Target, UPF0235 protein SVA_2204 from bacteria (possibly a single domain of it): MRLNVKVVPGASRSGIAGWLGEVLKVRVAAPPEGGRANAAVERLIAEALGLPRAQVRLISGASSARKTLEIAGMAEREVLARLKGGEGE

Starting design, a 90-residue minibinder: SSSSSEEIREEFTRYGDALFELDEMLERGELDAEDVRELLELAMRNPKLKEAAQKVLEAAERGDAEAFDRAEDRMIEVYAEAYEEAMEEQ

A model of the two together, with the target as the first chain:
Amino acid sequence: MRLNVKVVPGASRSGIAGWLGEVLKVRVAAPPEGGRANAAVERLIAEALGLPRAQVRLISGASSARKTLEIAGMAEREVLARLKGGEGE
Amino acid sequence: SSSSSEEIREEFTRYGDALFELDEMLERGELDAEDVRELLELAMRNPKLKEAAQKVLEAAERGDAEAFDRAEDRMIEVYAEAYEEAMEEQ
């Protein structure tokens, strides 16, 4: 499934902020340099879903605040459940 | 210069945190122009960010959430470019 995110790189710490419509708002502590923020986003989402890193890949928006991730091995309904109501932890 | 990289990171981390707080305000529908102005005060002093920050503030002053979201998207991109440029000048 595909997940749309909006990312603020270079923040003081990484985290998921919530949703604006169908776009997940995230921040990452990694700076924007050399794709570090992109890798940090993939890692943050994989950890939040309990998936291996390889199952979360950036497929669009490498140079944009708005990015699209491809998530393999988990249905959209389960992804949304874990990110919206996944006990908020 | 001996602490230039650290000073740049500290400065830009403050911009990044302010941008994240703006996202939270938008999500909650709490676009208070005075709060937005305070969050953007430091960015307004940076010539590379000032124009983008002014557009975000103007959208908040109008109460235009769609314009605010678009202006913030652009400010994040300008911020990332400015951050990369500042680090390359080290």

The site comprised target strands bearing Lys6 to Pro9, Gly15 to Leu20, Lys25, Arg27 and Arg66, together with loops bearing Gly10 to Ser12, Pro32 and Ala65. The binder met this surface with helices 1 and 4. All complexes were modelled, and every outcome is a prediction drawn from them, not a measurement.

Each step edited the best design so far, called the reference, and was compared with it. Edits always refer to binder residues.

## Step 1

Leu19Asp + Glu84Asp was predicted to be deleterious. In the reference, Leu19 of helix 1 lay against target Val8, and Glu84 of helix 4 against target Pro32 and Glu33. The variant could not be placed reliably, so its contacts were unknown. A carboxylate is a poor partner for valine, but neither edit was tested alone.

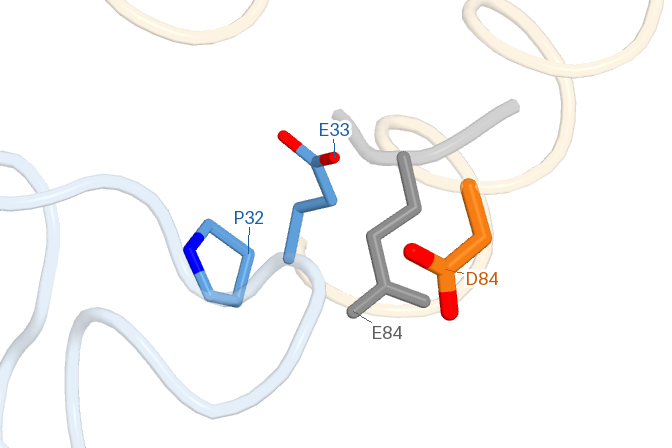
Glu84Asp beside target Pro32 and Glu33, with the old side chain in gray, the new in orange and target residues in blue. Throughout, dashed lines are the polar contacts of just the one model drawn; the text counts only contacts that most of the models share.

## Step 2

With Ile76Pro + Glu84Lys, predicted affinity fell. Ile76 of helix 4 had made nonpolar contact with target Val8 and Ala65, and the edited binder had no dependable binding geometry. Proline lacks a backbone amide hydrogen and may have distorted the helix, though the charge reversal at 84 could also have contributed.

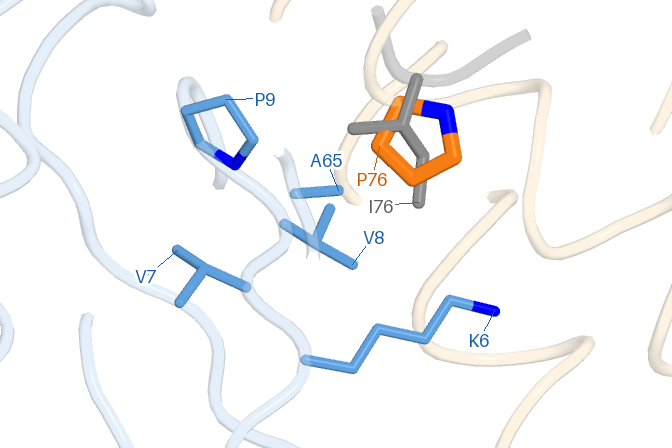
Ile76Pro with target Lys6 to Pro9 and Ala65.

## Step 3

Ala80Glu + Glu84Ser made the binder less likely to bind, by the model. Both original helix 4 residues had touched target Pro32, and the variant's placement was uncertain. Glutamate at 80 may have been too large and polar for that spot. However, all the variants so far had also replaced Glu84, leaving its loss as another possible cause.

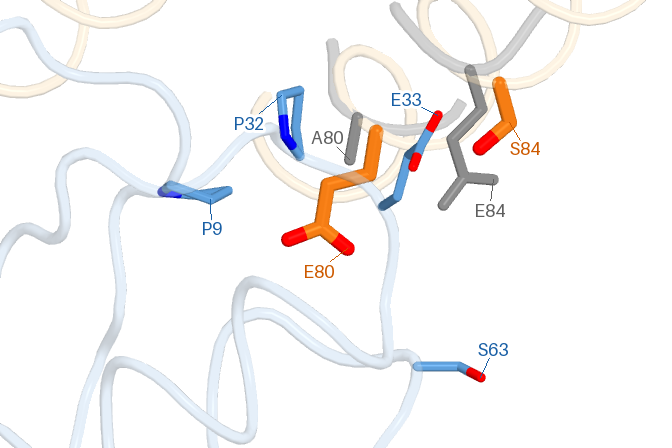
Ala80Glu + Glu84Ser near target Pro9, Pro32, Glu33 and Ser63.

## Step 4

Glu27Ser strengthened the modelled interaction. The helix 1 serine kept the glutamate's contact with target Gly18 and added a hydrogen bond to the backbone of target Trp19, suggesting that a short polar side chain suited this strand. Elsewhere, binder Glu24 reached target Ala17, while target Lys6 lost its salt bridge to binder Asp23 and gained a backbone hydrogen bond with binder Asp69. The edit was carried forward.

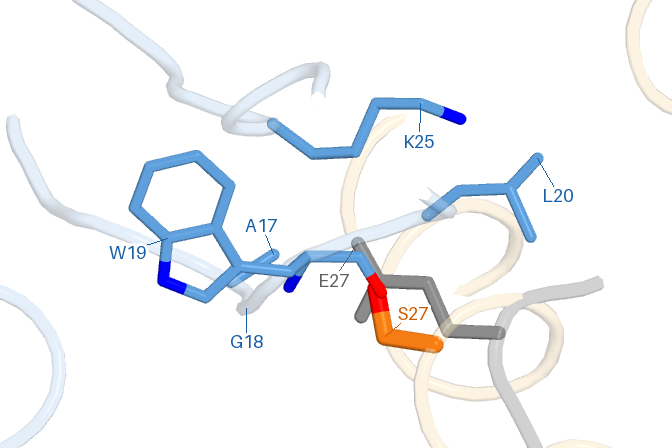
Glu27Ser beside target Ala17 to Leu20 and Lys25.

## Step 5

Thr13Gly was predicted to be neutral. Thr13 of helix 1 had rested on target Ser12, whereas glycine only grazed the target's Gly10 to Ser12 loop. The threonine contact apparently contributed little, and the reference was unchanged.

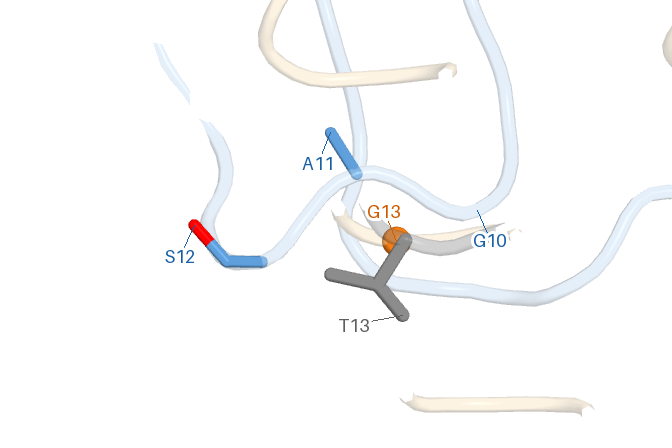
Thr13Gly at the target loop of Gly10, Ala11 and Ser12.

## Step 6

Predicted affinity fell with Tyr79His. The helix 4 tyrosine had lain against target Pro9 and hydrogen-bonded to its backbone, but the shorter histidine scarcely reached it. The contacts did not reveal whether that loss or the polar imidazole itself was responsible.

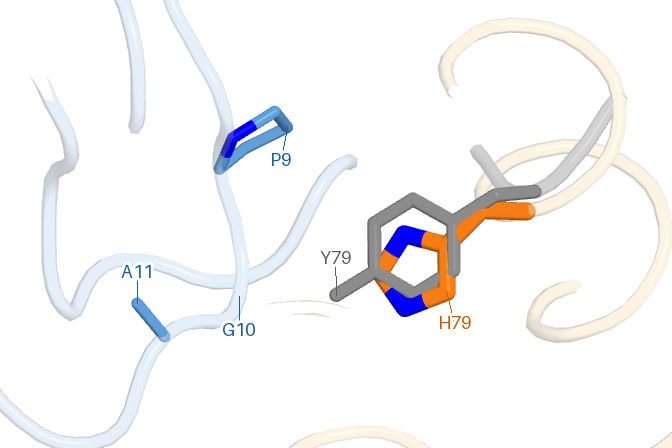
Tyr79His near target Pro9, Gly10 and Ala11.

## Step 7

Asp17Lys left the modelled interaction about as strong as before. Asp17 of helix 1 had hydrogen-bonded to the side chain and backbone of target Ser12 and formed a salt bridge with target Arg27. Lysine merely brushed target Gly10, and the binder shifted. Its Leu19 moved from target Val8 to Pro9, and its Phe20 left target Ala17 and gained Gly10 and Ala11. These new contacts may have offset the losses. The edit was not kept.

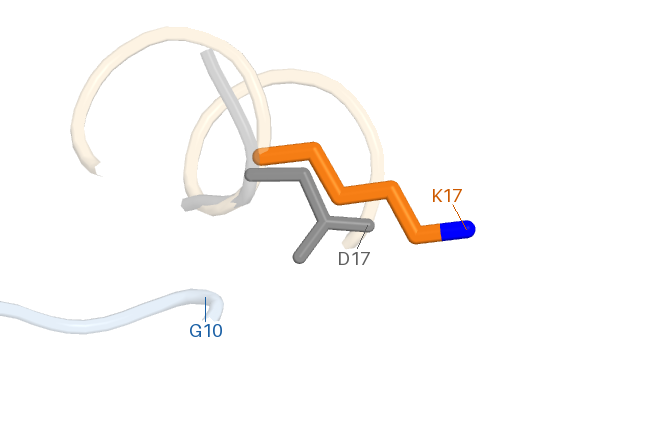
Asp17Lys near target Gly10, with the old binder laid onto the new pose.

## Step 8

Asp69Phe + Tyr83Trp, both in helix 4, was predicted to be harmful. Asp69 had formed salt bridges with target Lys6, Lys25 and Arg66. Phenylalanine kept the backbone hydrogen bond to Lys6 and lay against target Lys6, Leu20 and Arg66, but offered no charge. Trp83 extended the tyrosine's contact with target Pro32 to Gly10, Pro31 and Glu33. The added packing probably did not repay the lost charge pairing, although the edits were not separated.

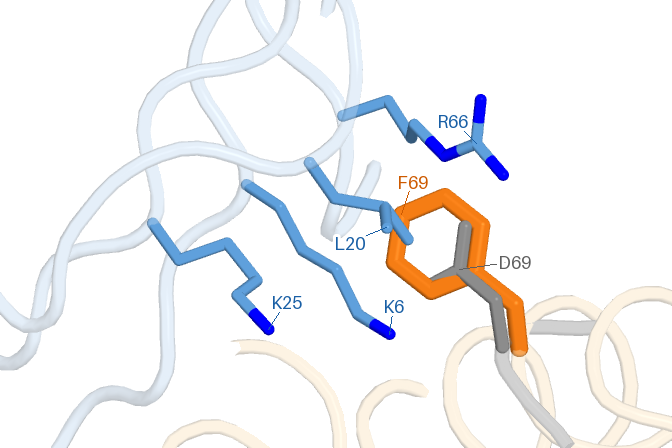
Asp69Phe among target Lys6, Leu20, Lys25 and Arg66.

## Step 9

The modelled interaction became much weaker with Asp17Asn + Phe20Ile. Asparagine lost the aspartate's bonds to target Ser12 and Arg27. Phe20 of helix 1 had covered target Gly15, Ile16, Ala17, Val26 and Arg27, whereas isoleucine kept only Arg27 of these and turned to Val8 and Ala11. Because Asp17 had proved replaceable in step 7, loss of the aromatic ring was the likelier cause.

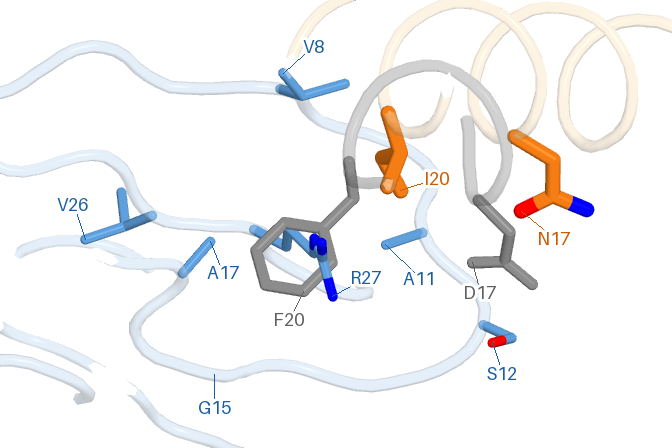
Asp17Asn + Phe20Ile with target Val8, Ala11, Ser12, Gly15, Ala17, Val26 and Arg27.

## Step 10

Gly16Ala was predicted to be beneficial and entered the reference. Glycine had made only marginal contact with target Val8 and Ala11, while the new methyl group settled against Ala11. It plausibly filled a small gap and may also have steadied helix 1, since alanine favors helices. Meanwhile, binder Ser27 switched its hydrogen bond from the backbone of target Trp19 to that of Ala17, and binder Tyr79 no longer packed against target Pro9.

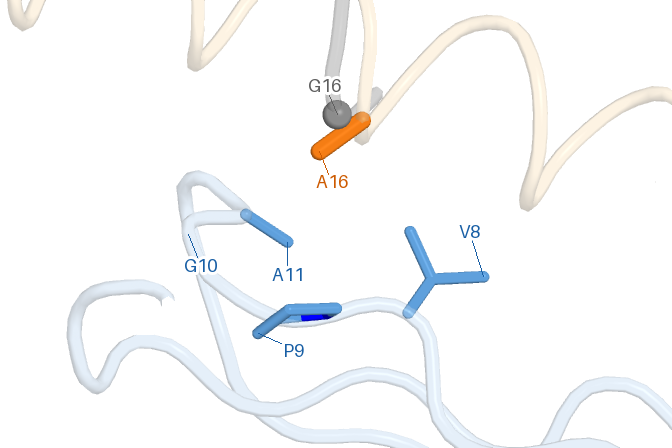
Gly16Ala facing target Val8 to Ala11.

## Step 11

With Ala16Arg, predicted affinity fell sharply. Where alanine had fitted against target Ala11, arginine yielded no trustworthy complex. The space probably had room for a methyl group but not for a long, charged side chain.

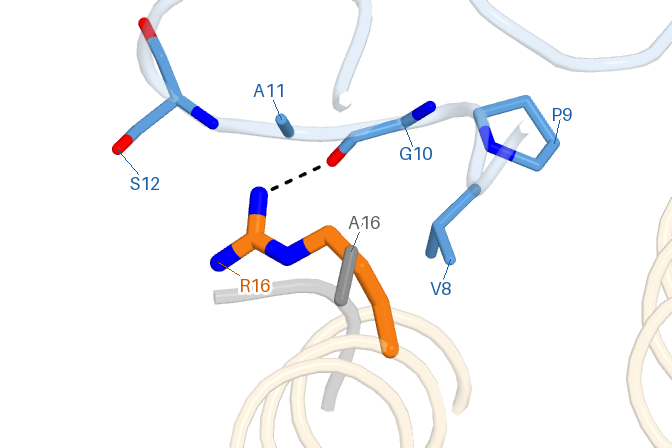
Ala16Arg facing target Val8 to Ser12.

## Step 12

Ser27Gln + Asp69Glu was predicted to be strongly deleterious. Glutamine hydrogen-bonded to target Lys25, giving up the serine's hold on target Ala17, Gly18 and Trp19. Glu69 retained target Leu20 and the Arg66 salt bridge but lost its bonds to Lys6 and Lys25. Both side chains were longer than those they replaced, so reach may have mattered even where charge was conserved. Their separate effects were unknown.

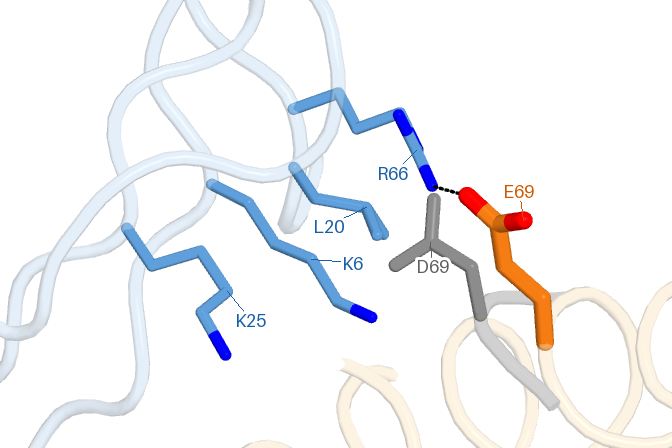
Asp69Glu among target Lys6, Leu20, Lys25 and Arg66.

## Step 13

Glu72Asp + Tyr79Ile weakened the modelled interaction. In helix 4, Asp72 preserved the salt bridges to target Lys6 and Lys25 but lacked the glutamate's packing against Lys6. Ile79 lost the hydrogen bond to the backbone of target Pro9 and made no persistent contact. Either edit could have been responsible.

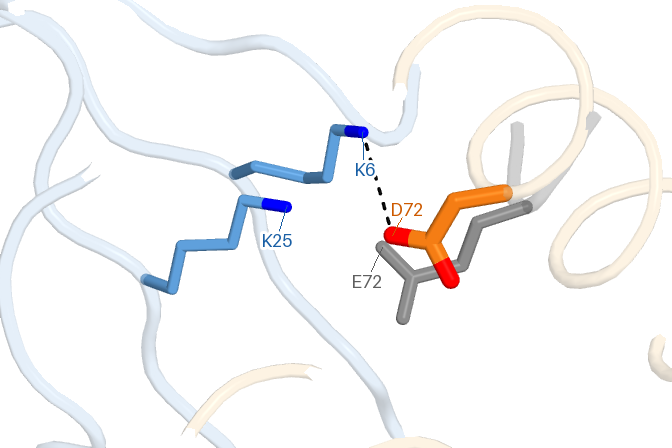
Glu72Asp with target Lys6 and Lys25.

## Step 14

After Asp69Gly + Asp73Ser, the binder was far less likely to bind, by the model. The two helix 4 aspartates had both paired with target Lys6 and Arg66, and Asp69 also with Lys25. Glycine hardly reached Lys6, and serine offered it only a hydrogen bond. Binder Phe20 also lost target Gly15 and Ile16. Together with step 8, this suggested that the target's basic cluster needed acidic partners.

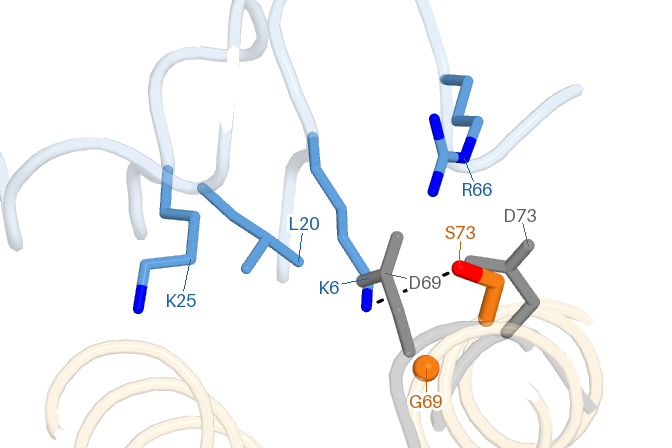
Asp69Gly + Asp73Ser facing target Lys6, Leu20, Lys25 and Arg66.

## Step 15

Predicted affinity rose with Glu24Leu + Tyr79Met, and both edits were retained. Leu24 of helix 1 touched target Ala17 as glutamate had, but with a nonpolar side chain that may have suited the methyl group better. Met79 gave up the hydrogen bond to target Pro9 and had no lasting contact, so that bond was not indispensable. No contacts were gained, and neither edit could be credited alone.

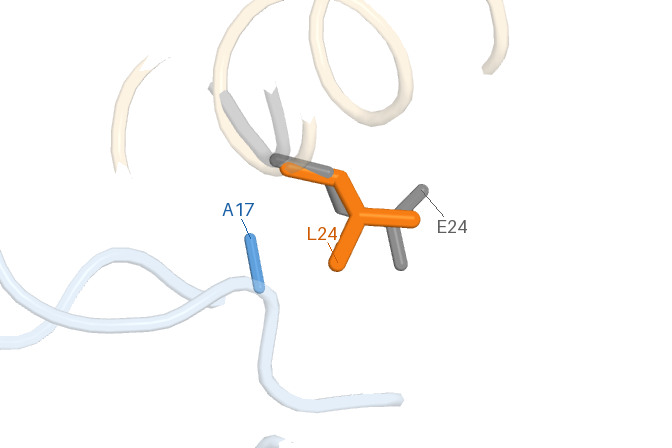
Glu24Leu against target Ala17.

## Step 16

Phe20Leu was predicted to be very harmful. Leucine kept target Arg27 and reached Val8, but abandoned Gly15, Ile16 and Ala17. Binder Asp17 also lost its salt bridge to target Arg27, and binder Leu19 its contact with target Val8. This single edit supported the reading of step 9: a flat aromatic ring apparently covered the strand as branched aliphatic side chains could not.

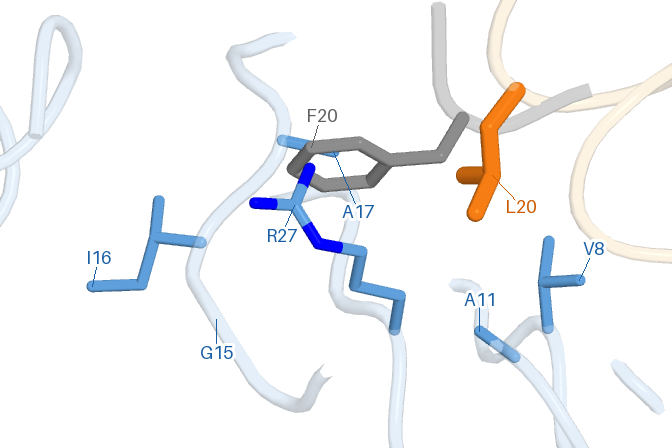
Phe20Leu with target Val8, Ala11, Gly15 to Ala17 and Arg27.

## Step 17

Lys48Glu + Met87Leu was predicted to be harmless, with no clear gain, and was not adopted. Loop position 48 made no sustained target contact before or after. At 87 in helix 4, methionine had also lacked one, and leucine only skimmed target Glu33. Both positions appeared peripheral.

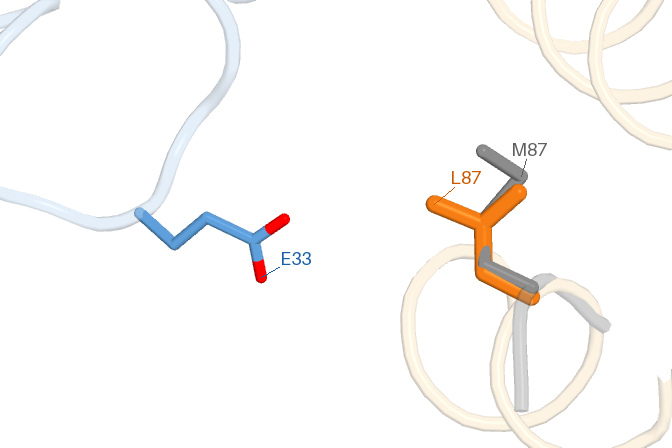
Met87Leu near target Glu33.

## Final design and target preferences

The best design, from step 15, carried Gly16Ala + Glu24Leu + Glu27Ser + Tyr79Met. Its complex was modelled with confidence, and its predicted affinity was far above that of the start.

Final sequence: SSSSSEEIREEFTRYADALFELDLMLSRGELDAEDVRELLELAMRNPKLKEAAQKVLEAAERGDAEAFDRAEDRMIEVMAEAYEEAMEEQ

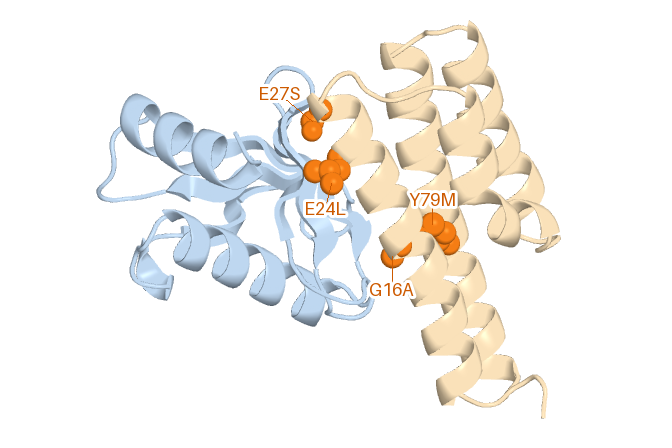
The final complex, with the target in pale blue, the binder in pale orange and side chains that differ from the start as orange spheres.

On binder helix 1, the predictions favored an aromatic Phe20 over target Gly15 to Ala17 and Arg27, a small Ala16 against target Ala11, and a short polar Ser27 within reach of the target backbone. Leu24 against target Ala17 was favored in combination with Met79. Positions 13 and 17 tolerated the replacements tried singly.

On helix 4, they favored acidic Asp69, Glu72 and Asp73 facing target Lys6, Lys25 and Arg66, at their original lengths, although this evidence came from paired edits. Similarly paired evidence supported nonpolar Leu19 and Ile76 at target Val8, and Ala80 with Glu84 near target Pro32.

The clearest changes to avoid, by the model, were an aliphatic residue at 20, a bulky charged residue at 16, histidine at 79, and removal of the aspartates facing the target's basic cluster.